The target was a DUF3421 domain-containing protein from Agaricomycetes.

Target sequence: MSGSGHRIPCSSTESIPEAVFDTQTEFQDVGGHPIYVASALMEDSVHPCKCAPHLEPPCRVPYGGGEHPHEGRYDILPVTPDMEWVSTSNGGIPGGIPYGRTPVEGGYEGENPLYHAYAEIQGVKVPGKTGAHLGGANIPFGGREMVFTDNYYILCWKEGGF

Starting minibinder sequence: MDLGKVTLKDFKSLKEAQEFLRRFAKKNKKITKKFYKKEIITDYEFLMLMWKAKVYGKNADKYLGEIIAYIIRAGNKEILEILKREAEKQ

Predicted complex (target, then binder):
């Protein structure tokens, strides 16, 4: 099993595969619309982000201060029982035996790895990205790239689940 | 361009890809035998593996099996013959 988990390939030019809607999600937009954990495939990078099926296009990526609609390929990551969300801050990346969880891999930019994150915004949990070079979590919400230095979570493999 | 259709153009040239795989096959006999199993990887998995190979440079050997599997999926028969020949030497 890869460190990225099992992902469902998607594209902005195709309907979201039915398998996505068979998965459980704890994420939603304001108004109760479900949101899924995703990674957007870009020319020189892969960015953890959100997939919001009620939006057009559904894949929205945090970068450059904004929430950007993504055209092209993205993968949805079903969060499985062998994964857990771990509280962290200031870009901290859990990991390193014996005392940490291994993060689920989610992407990269330049030489830096990127991981899946979420934060709570206006009462809902919204997925985005984190990395040591970011110093926190960047969450796509309301047209903006929302930045959190604390009160956010990183997706990790459970101890004994890898 | 559809990122889901990554090709051998993502190497600088076919010659570069062939030389890379020739060197890999000679150094990694165990992974070369694994080559005969069909392994299909997604575009996401391919991009992550290419990135790891680029970043880890000297240690790229651990990702090369999956890169080879993707190149085989792309259907480059010349590369497949090179890997087959190296695997039969073992």
């Amino acid at each position: 099993m890869s460190g990225s988990g099992h992902r469902i390939p998607c594209s902005s030019t195709e309907s979201i595969p039915e398998a996505v809607f068979d998965t459980q999600t704890e994420f939603q937009d304001v108004g109760g619309h479900p949101i899924y954990v995703a990674s957007a495939l870009m020319e020189d990078s892969v960015h953890p982000c959100k997939c919001a099926p009620h939006l057009e296009p559904p894949c929205r990526v945090p970068y450059g201060g904004g929430e950007h609609p993504h055209e092209g390929r993205y993968d949805i990551l079903p969060v499985t029982p062998d994964m857990e969300w771990v509280s962290t801050s200031n870009g901290g990346i859990p990991g390193g035996i014996p005392y940490g969880r291994t993060p689920v891999e989610g992407g990269y930019e330049g030489e830096n790895p990127l991981y899946h994150a979420y934060a709570e915004i206006q009462g809902v949990k919204v997925p985005g990205k984190t990395g040591a070079h970011l110093g926190g979590a960047n969450i796509p919400f309301g047209g903006r790239e929302m930045v959190f230095t604390d009160n956010y979570y990183i997706l990790c493999w459970k101890e004994g689940g890898f | 361009m559809d990122l889901g259709k990554v090709t051998l153009k993502d190497f600088k040239s076919l010659k570069e890809a062939q030389e890379f795989l020739r060197r890999f096959a000679k150094k990694n006999k165990k992974i070369t035998k694994k080559f005969y199993k069909k392994e299909i990887i997604t575009d996401y998995e391919f991009l992550m593996l290419m990135w790891k190979a680029k970043v880890y440079g000297k240690n790229a050997d651990k990702y090369l099996g999956e890169i080879i599997a993707y190149i085989i999926r792309a259907g480059n028969k010349e590369i497949l013959e090179i890997l087959k020949r190296e695997a039969e030497k073992q």

All structures and binding outcomes here were predicted by computation, and none was measured.

The first design combined L3F, Y44Q and L47R. Binder loop residue L3 had no steady contact. On helix 2, Y44 lay against target S4, R7, S39, L41, V46 and D75, hydrogen-bonding to S4 and the E105 backbone, while L47 touched target L41 and V46. The set was predicted to be strongly unfavorable for binding. No reliable complex emerged, probably because polar side chains suited this partly hydrophobic patch poorly.

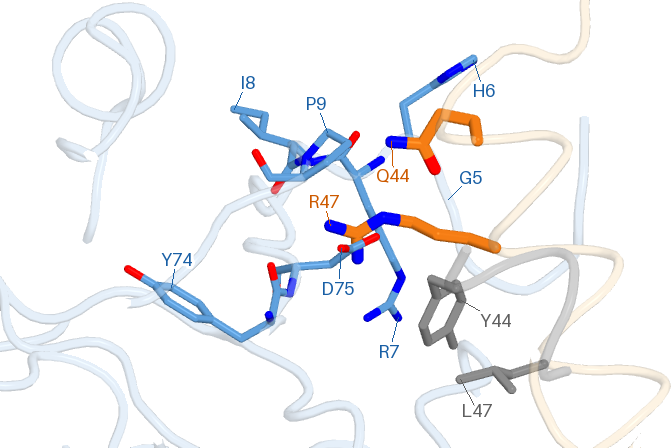
Y44Q and L47R on the earlier pose near target R7, P9 and D75, with old side chains gray, new ones orange and target residues blue. Here and below, any dashes link polar atoms that lie close in one sampled model; the discussion ignores those that don't recur across predictions.

I67E replaced a helix 3 residue with no steady target contact. On its own, it appeared to favor predicted binding and was kept. The contacts did not explain the gain: E67 sat near the like-charged target E105, and binder Y44 lost its bond to that residue's backbone.

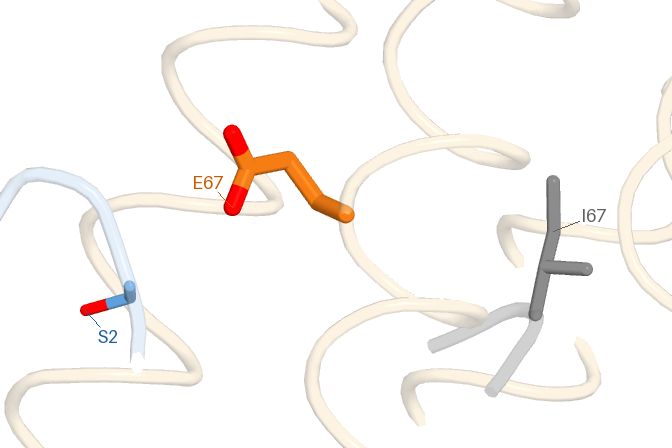
I67E near target S2, with the old binder laid onto the new pose.

Y44H changed the binder tyrosine that bonded to target S4 and covered L41 and V46. With it in place, the target was predicted to be engaged worse than by the best design so far. H44 touched target R7 and G106 and hydrogen-bonded to D75, but lost S4, S39, L41 and V46, suggesting that the smaller ring underfilled the site.

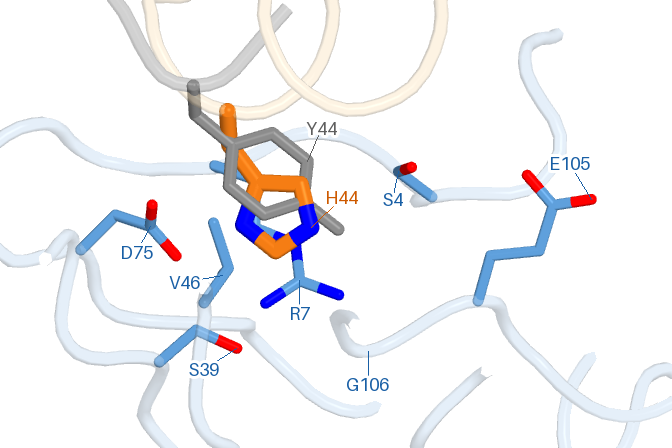
Y44H among target S4, R7, V46 and D75.

D43G, L47Y and M48F altered helix 2, where D43 formed a salt bridge with target R73, L47 met L41 and V46, and M48 rested on G107 and Y108. Predicted affinity fell sharply relative to the best design so far. The binder could not be placed reliably; the rings may have crowded the interface, or glycine may have loosened the helix.

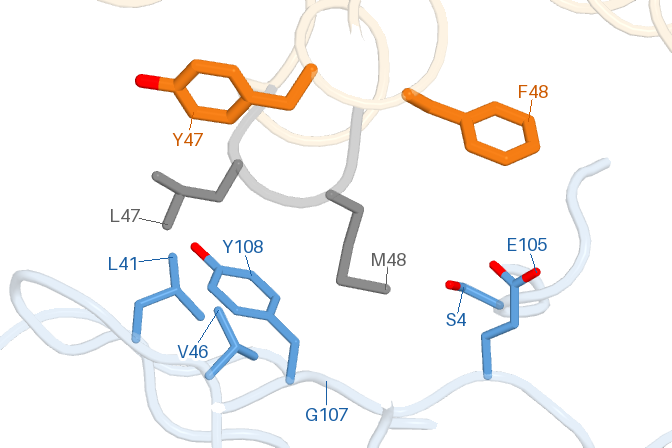
M48F and L47Y on the earlier pose, beside target L41, V46 and Y108.

D43E, K52R and Y70E came next. Binder D43 and K52 paired with target R73 and E105 respectively, while Y70 on helix 3 grazed target M1. The combination was computed to be highly unfavorable for binding. No dependable pose resulted. Arginine may have fitted poorly, or the added negative charge may have repelled acidic target residues.

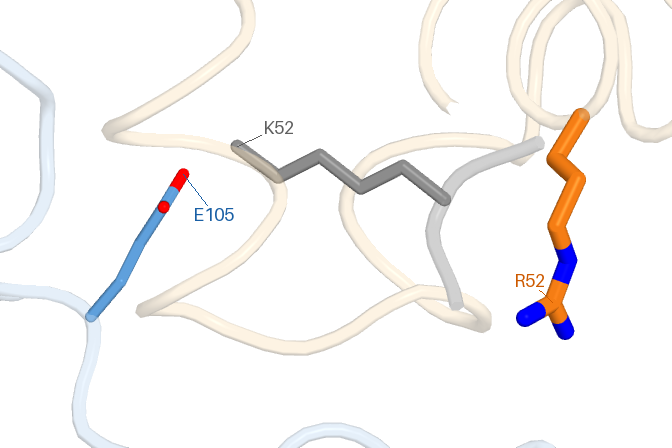
K52R on the earlier pose, beside target E105.

Another design joined K52R with V55W and Y70P. Binder K52 bridged to target E105, V55 on the same helix touched E111, and Y70 brushed M1. Together, the replacements appeared to disfavor modelled binding heavily. The pose was uncertain, and a bulky tryptophan, a helix-breaking proline and the arginine were all plausible causes.

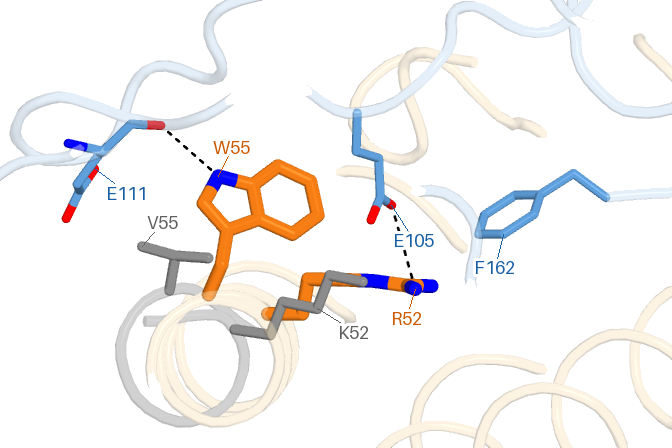
K52R and V55W with target E105, E111 and F162.

K34F, D43E and Y70F changed a helix 1 lysine without steady contact, the aspartate paired with target R73, and the tyrosine skimming target M1. With these in place, predicted engagement was better than for the best design so far, and all were carried forward. Binder E43 kept the salt bridge and reached target L41, while F34 and F70 made no steady contact. The pose shifted, bringing binder R22 against target E43 and D44 and letting the binder's N28 backbone bond to R73. Glutamate's longer reach may have helped, though it was never tested alone.

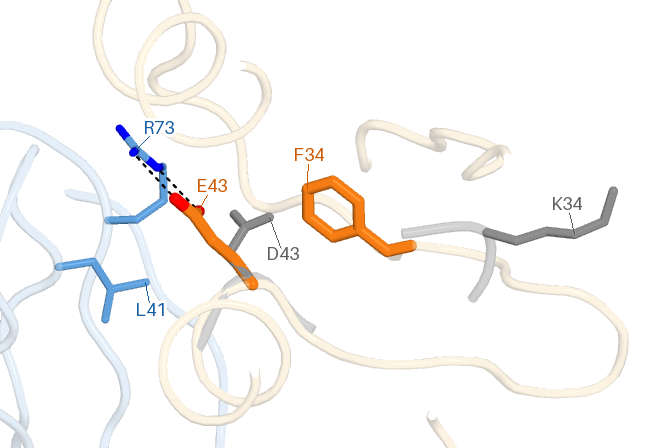
D43E and K34F with target L41 and R73.

Y44W enlarged the binder ring that hydrogen-bonded to target S4 and, in this pose, the E105 backbone. Expected affinity fell below that of the best design so far. W44 kept most of the packing but lost both bonds and target L41, and a shift in pose broke the binder's R22 and N28 contacts. Tryptophan apparently could not reproduce tyrosine's fit.

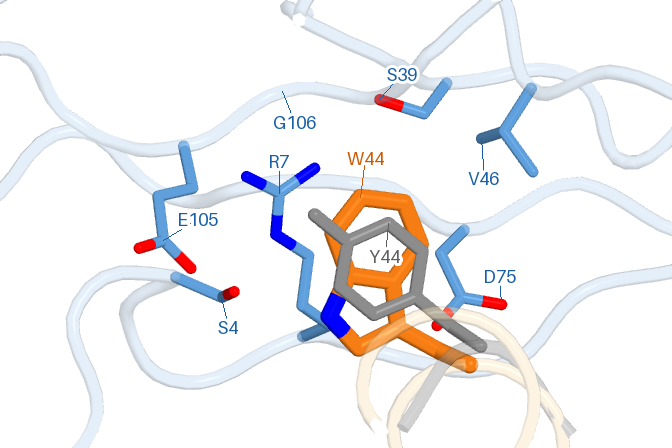
Y44W among target S4, R7, V46 and G106.

R22K, T42N and L47A were made together. On helix 1, R22 touched target E43 and bridged to D44; binder loop residue T42 touched P9, and L47 covered L41 and V46. The set was predicted to be very unfavorable for binding. No convincing complex formed, perhaps because alanine left the hydrophobic pair uncovered.

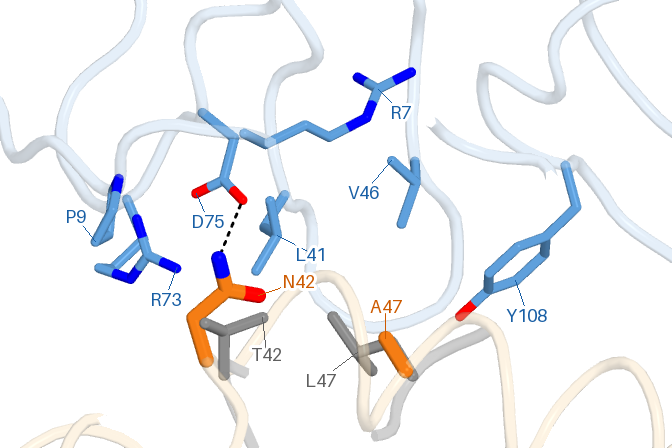
T42N and L47A with target P9, L41 and V46.

In K30R, Y44K and V55R, the original K30 on helix 1 grazed target E14 and R73, Y44 filled the site between target S4 and V46, and V55 touched target E111. As a group, these appeared to disfavor computed binding severely. The binder found no trustworthy pose. A flexible cation near target R7 was probably a poor substitute for the ring.

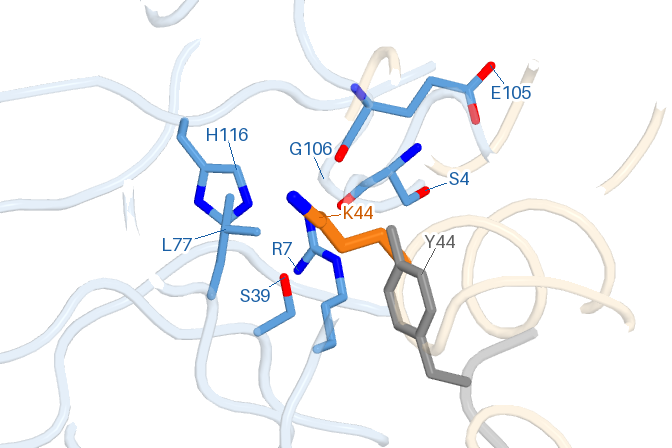
Y44K on the earlier pose, near target S4, R7 and E105.

R22K, I31S and Y44F affected the binder's salt bridge to target D44, its helix 1 packing against P9, C10, S11 and E14, and its hydrogen bonds to S4 and E105, respectively. Modelled engagement was far worse than for the best design so far. K22 kept the bridge and F44 kept the packing without the bonds, while S31 only brushed target R73. Binder N28 and K29 also lost contacts. Both the missing hydroxyl and the reduced helix 1 packing could have contributed.

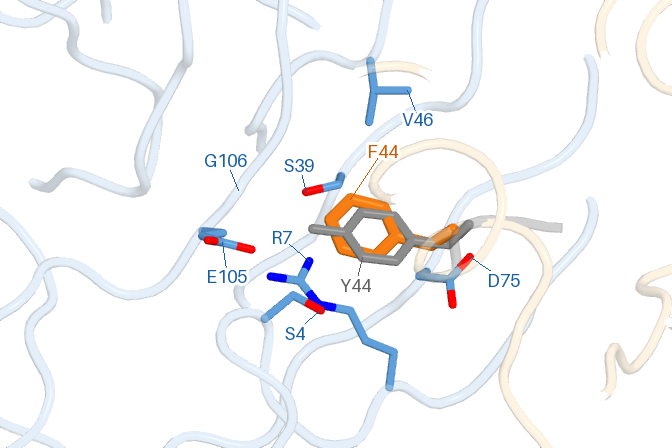
Y44F among target S4, R7, D75 and E105.

K52Y alone replaced the binder lysine paired with target E105. Predicted affinity dropped far below that of the best design so far. No reliable pose remained, suggesting that this site needed the positive charge, could not house a ring, or both.

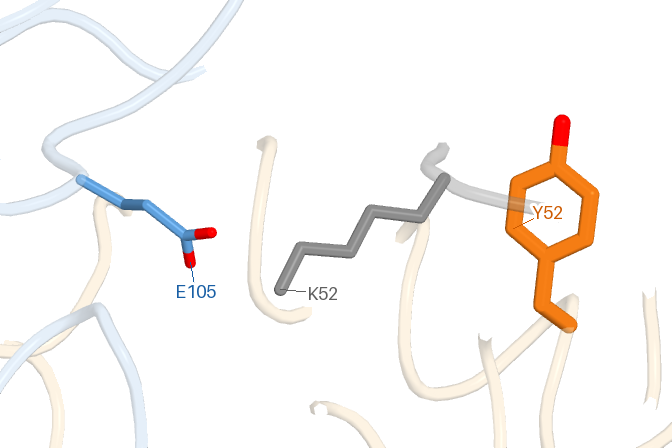
K52Y on the earlier pose, beside target E105.

E43F, L47F and M48I changed helix 2 residues that contacted target R73 and L41, L41 and V46, and G107 and Y108, respectively. They were computed to be strongly unfavorable for binding. The complex was poorly defined, possibly because the salt bridge was removed and stiffer side chains fitted less well.

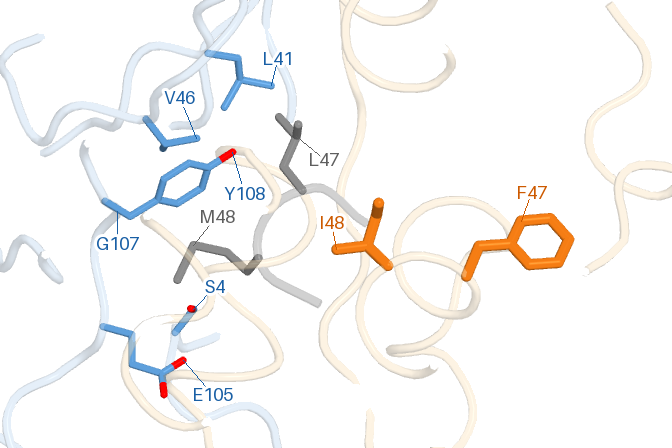
M48I and L47F on the earlier pose, near target L41, V46 and Y108.

A25E, G75N and N76E replaced a helix 1 alanine that skimmed target E43 and R73, and two helix 3 residues without steady contacts. Jointly, they appeared to disfavor predicted binding. None of the new side chains engaged the target, the pose moved, and binder R22 and N28 lost their contacts. Repulsion between binder E25 and target E43 was one possible cause.

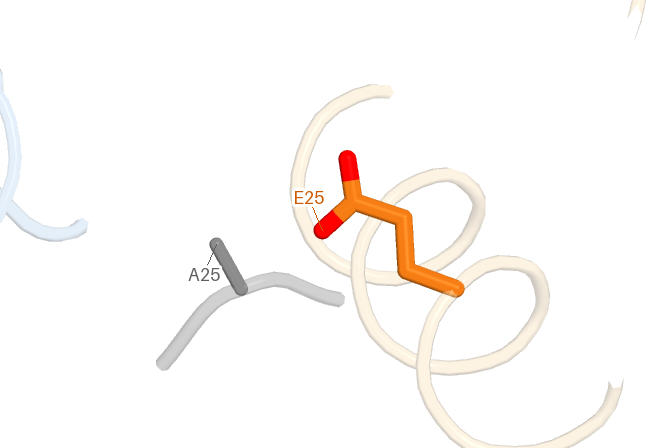
A25E with the old binder laid onto the new pose and no target residue close enough to draw.

R22M, E43Y and K52Y replaced the binder's salt-bridge partners for target D44, R73 and E105. With them in place, the target was expected to be engaged far worse than by the best design so far. No credible pose emerged, consistent with lost charge pairing, although K52Y had done as much alone.

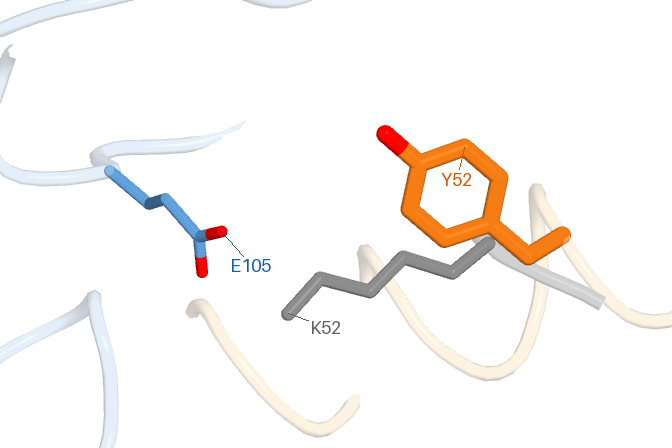
K52Y overlaid on the earlier pose near target E105.

N28Q, N76H and K77Q changed the helix 1 residue whose backbone bonded to target R73, plus two helix 3 residues lacking steady contacts. Computed affinity fell relative to the best design so far. None of the new residues held a contact, and losing the backbone bond may have mattered in this pose.

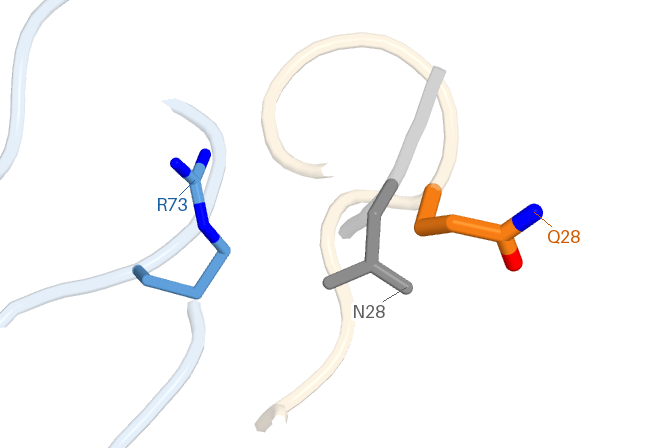
N28Q beside target R73.

F46Y and G57S on helix 2 were combined with K77F on helix 3; none of the old residues touched the target steadily. The set was predicted to be strongly favorable for binding and was kept. F77 lay against target F162, while Y46 and S57 made no steady contact. In a shifted pose, binder Y44 gained a hydrogen bond to target R7, and binder K58 and N59 formed a salt bridge and a hydrogen bond with target E111. The binder's R22 and N28 contacts disappeared. Aromatic packing and a helix steadied by replacing glycine were plausible reasons, but neither was isolated.

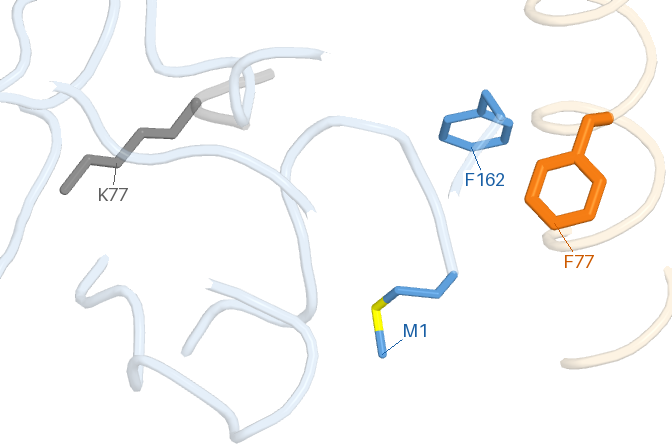
K77F near target M1 and F162, with the old binder laid onto the new pose.

This design was the best overall and was predicted to bind far better than the start. It carried K34F, D43E, F46Y, G57S, I67E, Y70F and K77F.

Final sequence: MDLGKVTLKDFKSLKEAQEFLRRFAKKNKKITKFFYKKEIITEYEYLMLMWKAKVYSKNADKYLGEEIAFIIRAGNFEILEILKREAEKQ

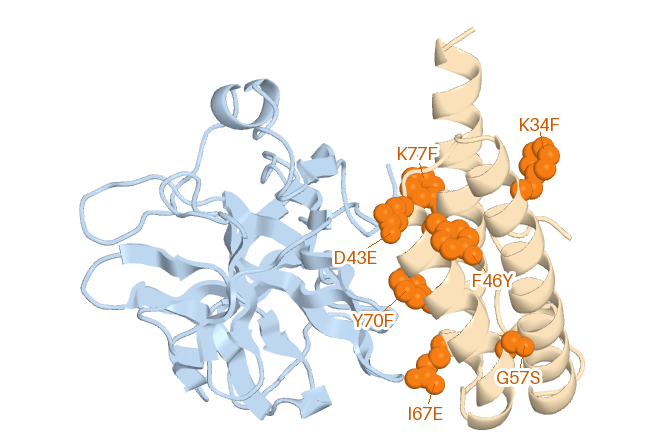
The final complex, with the target pale blue, the binder pale orange and side chains that differ from the start as orange spheres.

The predictions favored an interface carried by binder helix 2. Position 44 did best as tyrosine, with its ring against target L41 and V46 and hydrogen bonds to S4 and R7. Around it, they favored leucine at 47 over the same hydrophobic pair and methionine at 48 against target G107 and Y108, though neither was varied alone. Binder W51, never replaced, lay against target Y108, E111, N112 and P113 and bonded to the G110 backbone. Complementary charges framed this core: binder E43 with target R73, K52 with E105, and K58 with E111, which binder V55 and N59 also contacted. On helix 3, F70 and F77 supplied aromatic packing against target F162, whereas the helix 1 contacts could be given up.

The predictions argued against histidine or tryptophan at binder position 44 and tyrosine at 52. Less directly, they also disfavored combinations that otherwise replaced Y44 or K52, altered L47, M48 or V55, removed the acid at 43, or put proline within helix 3.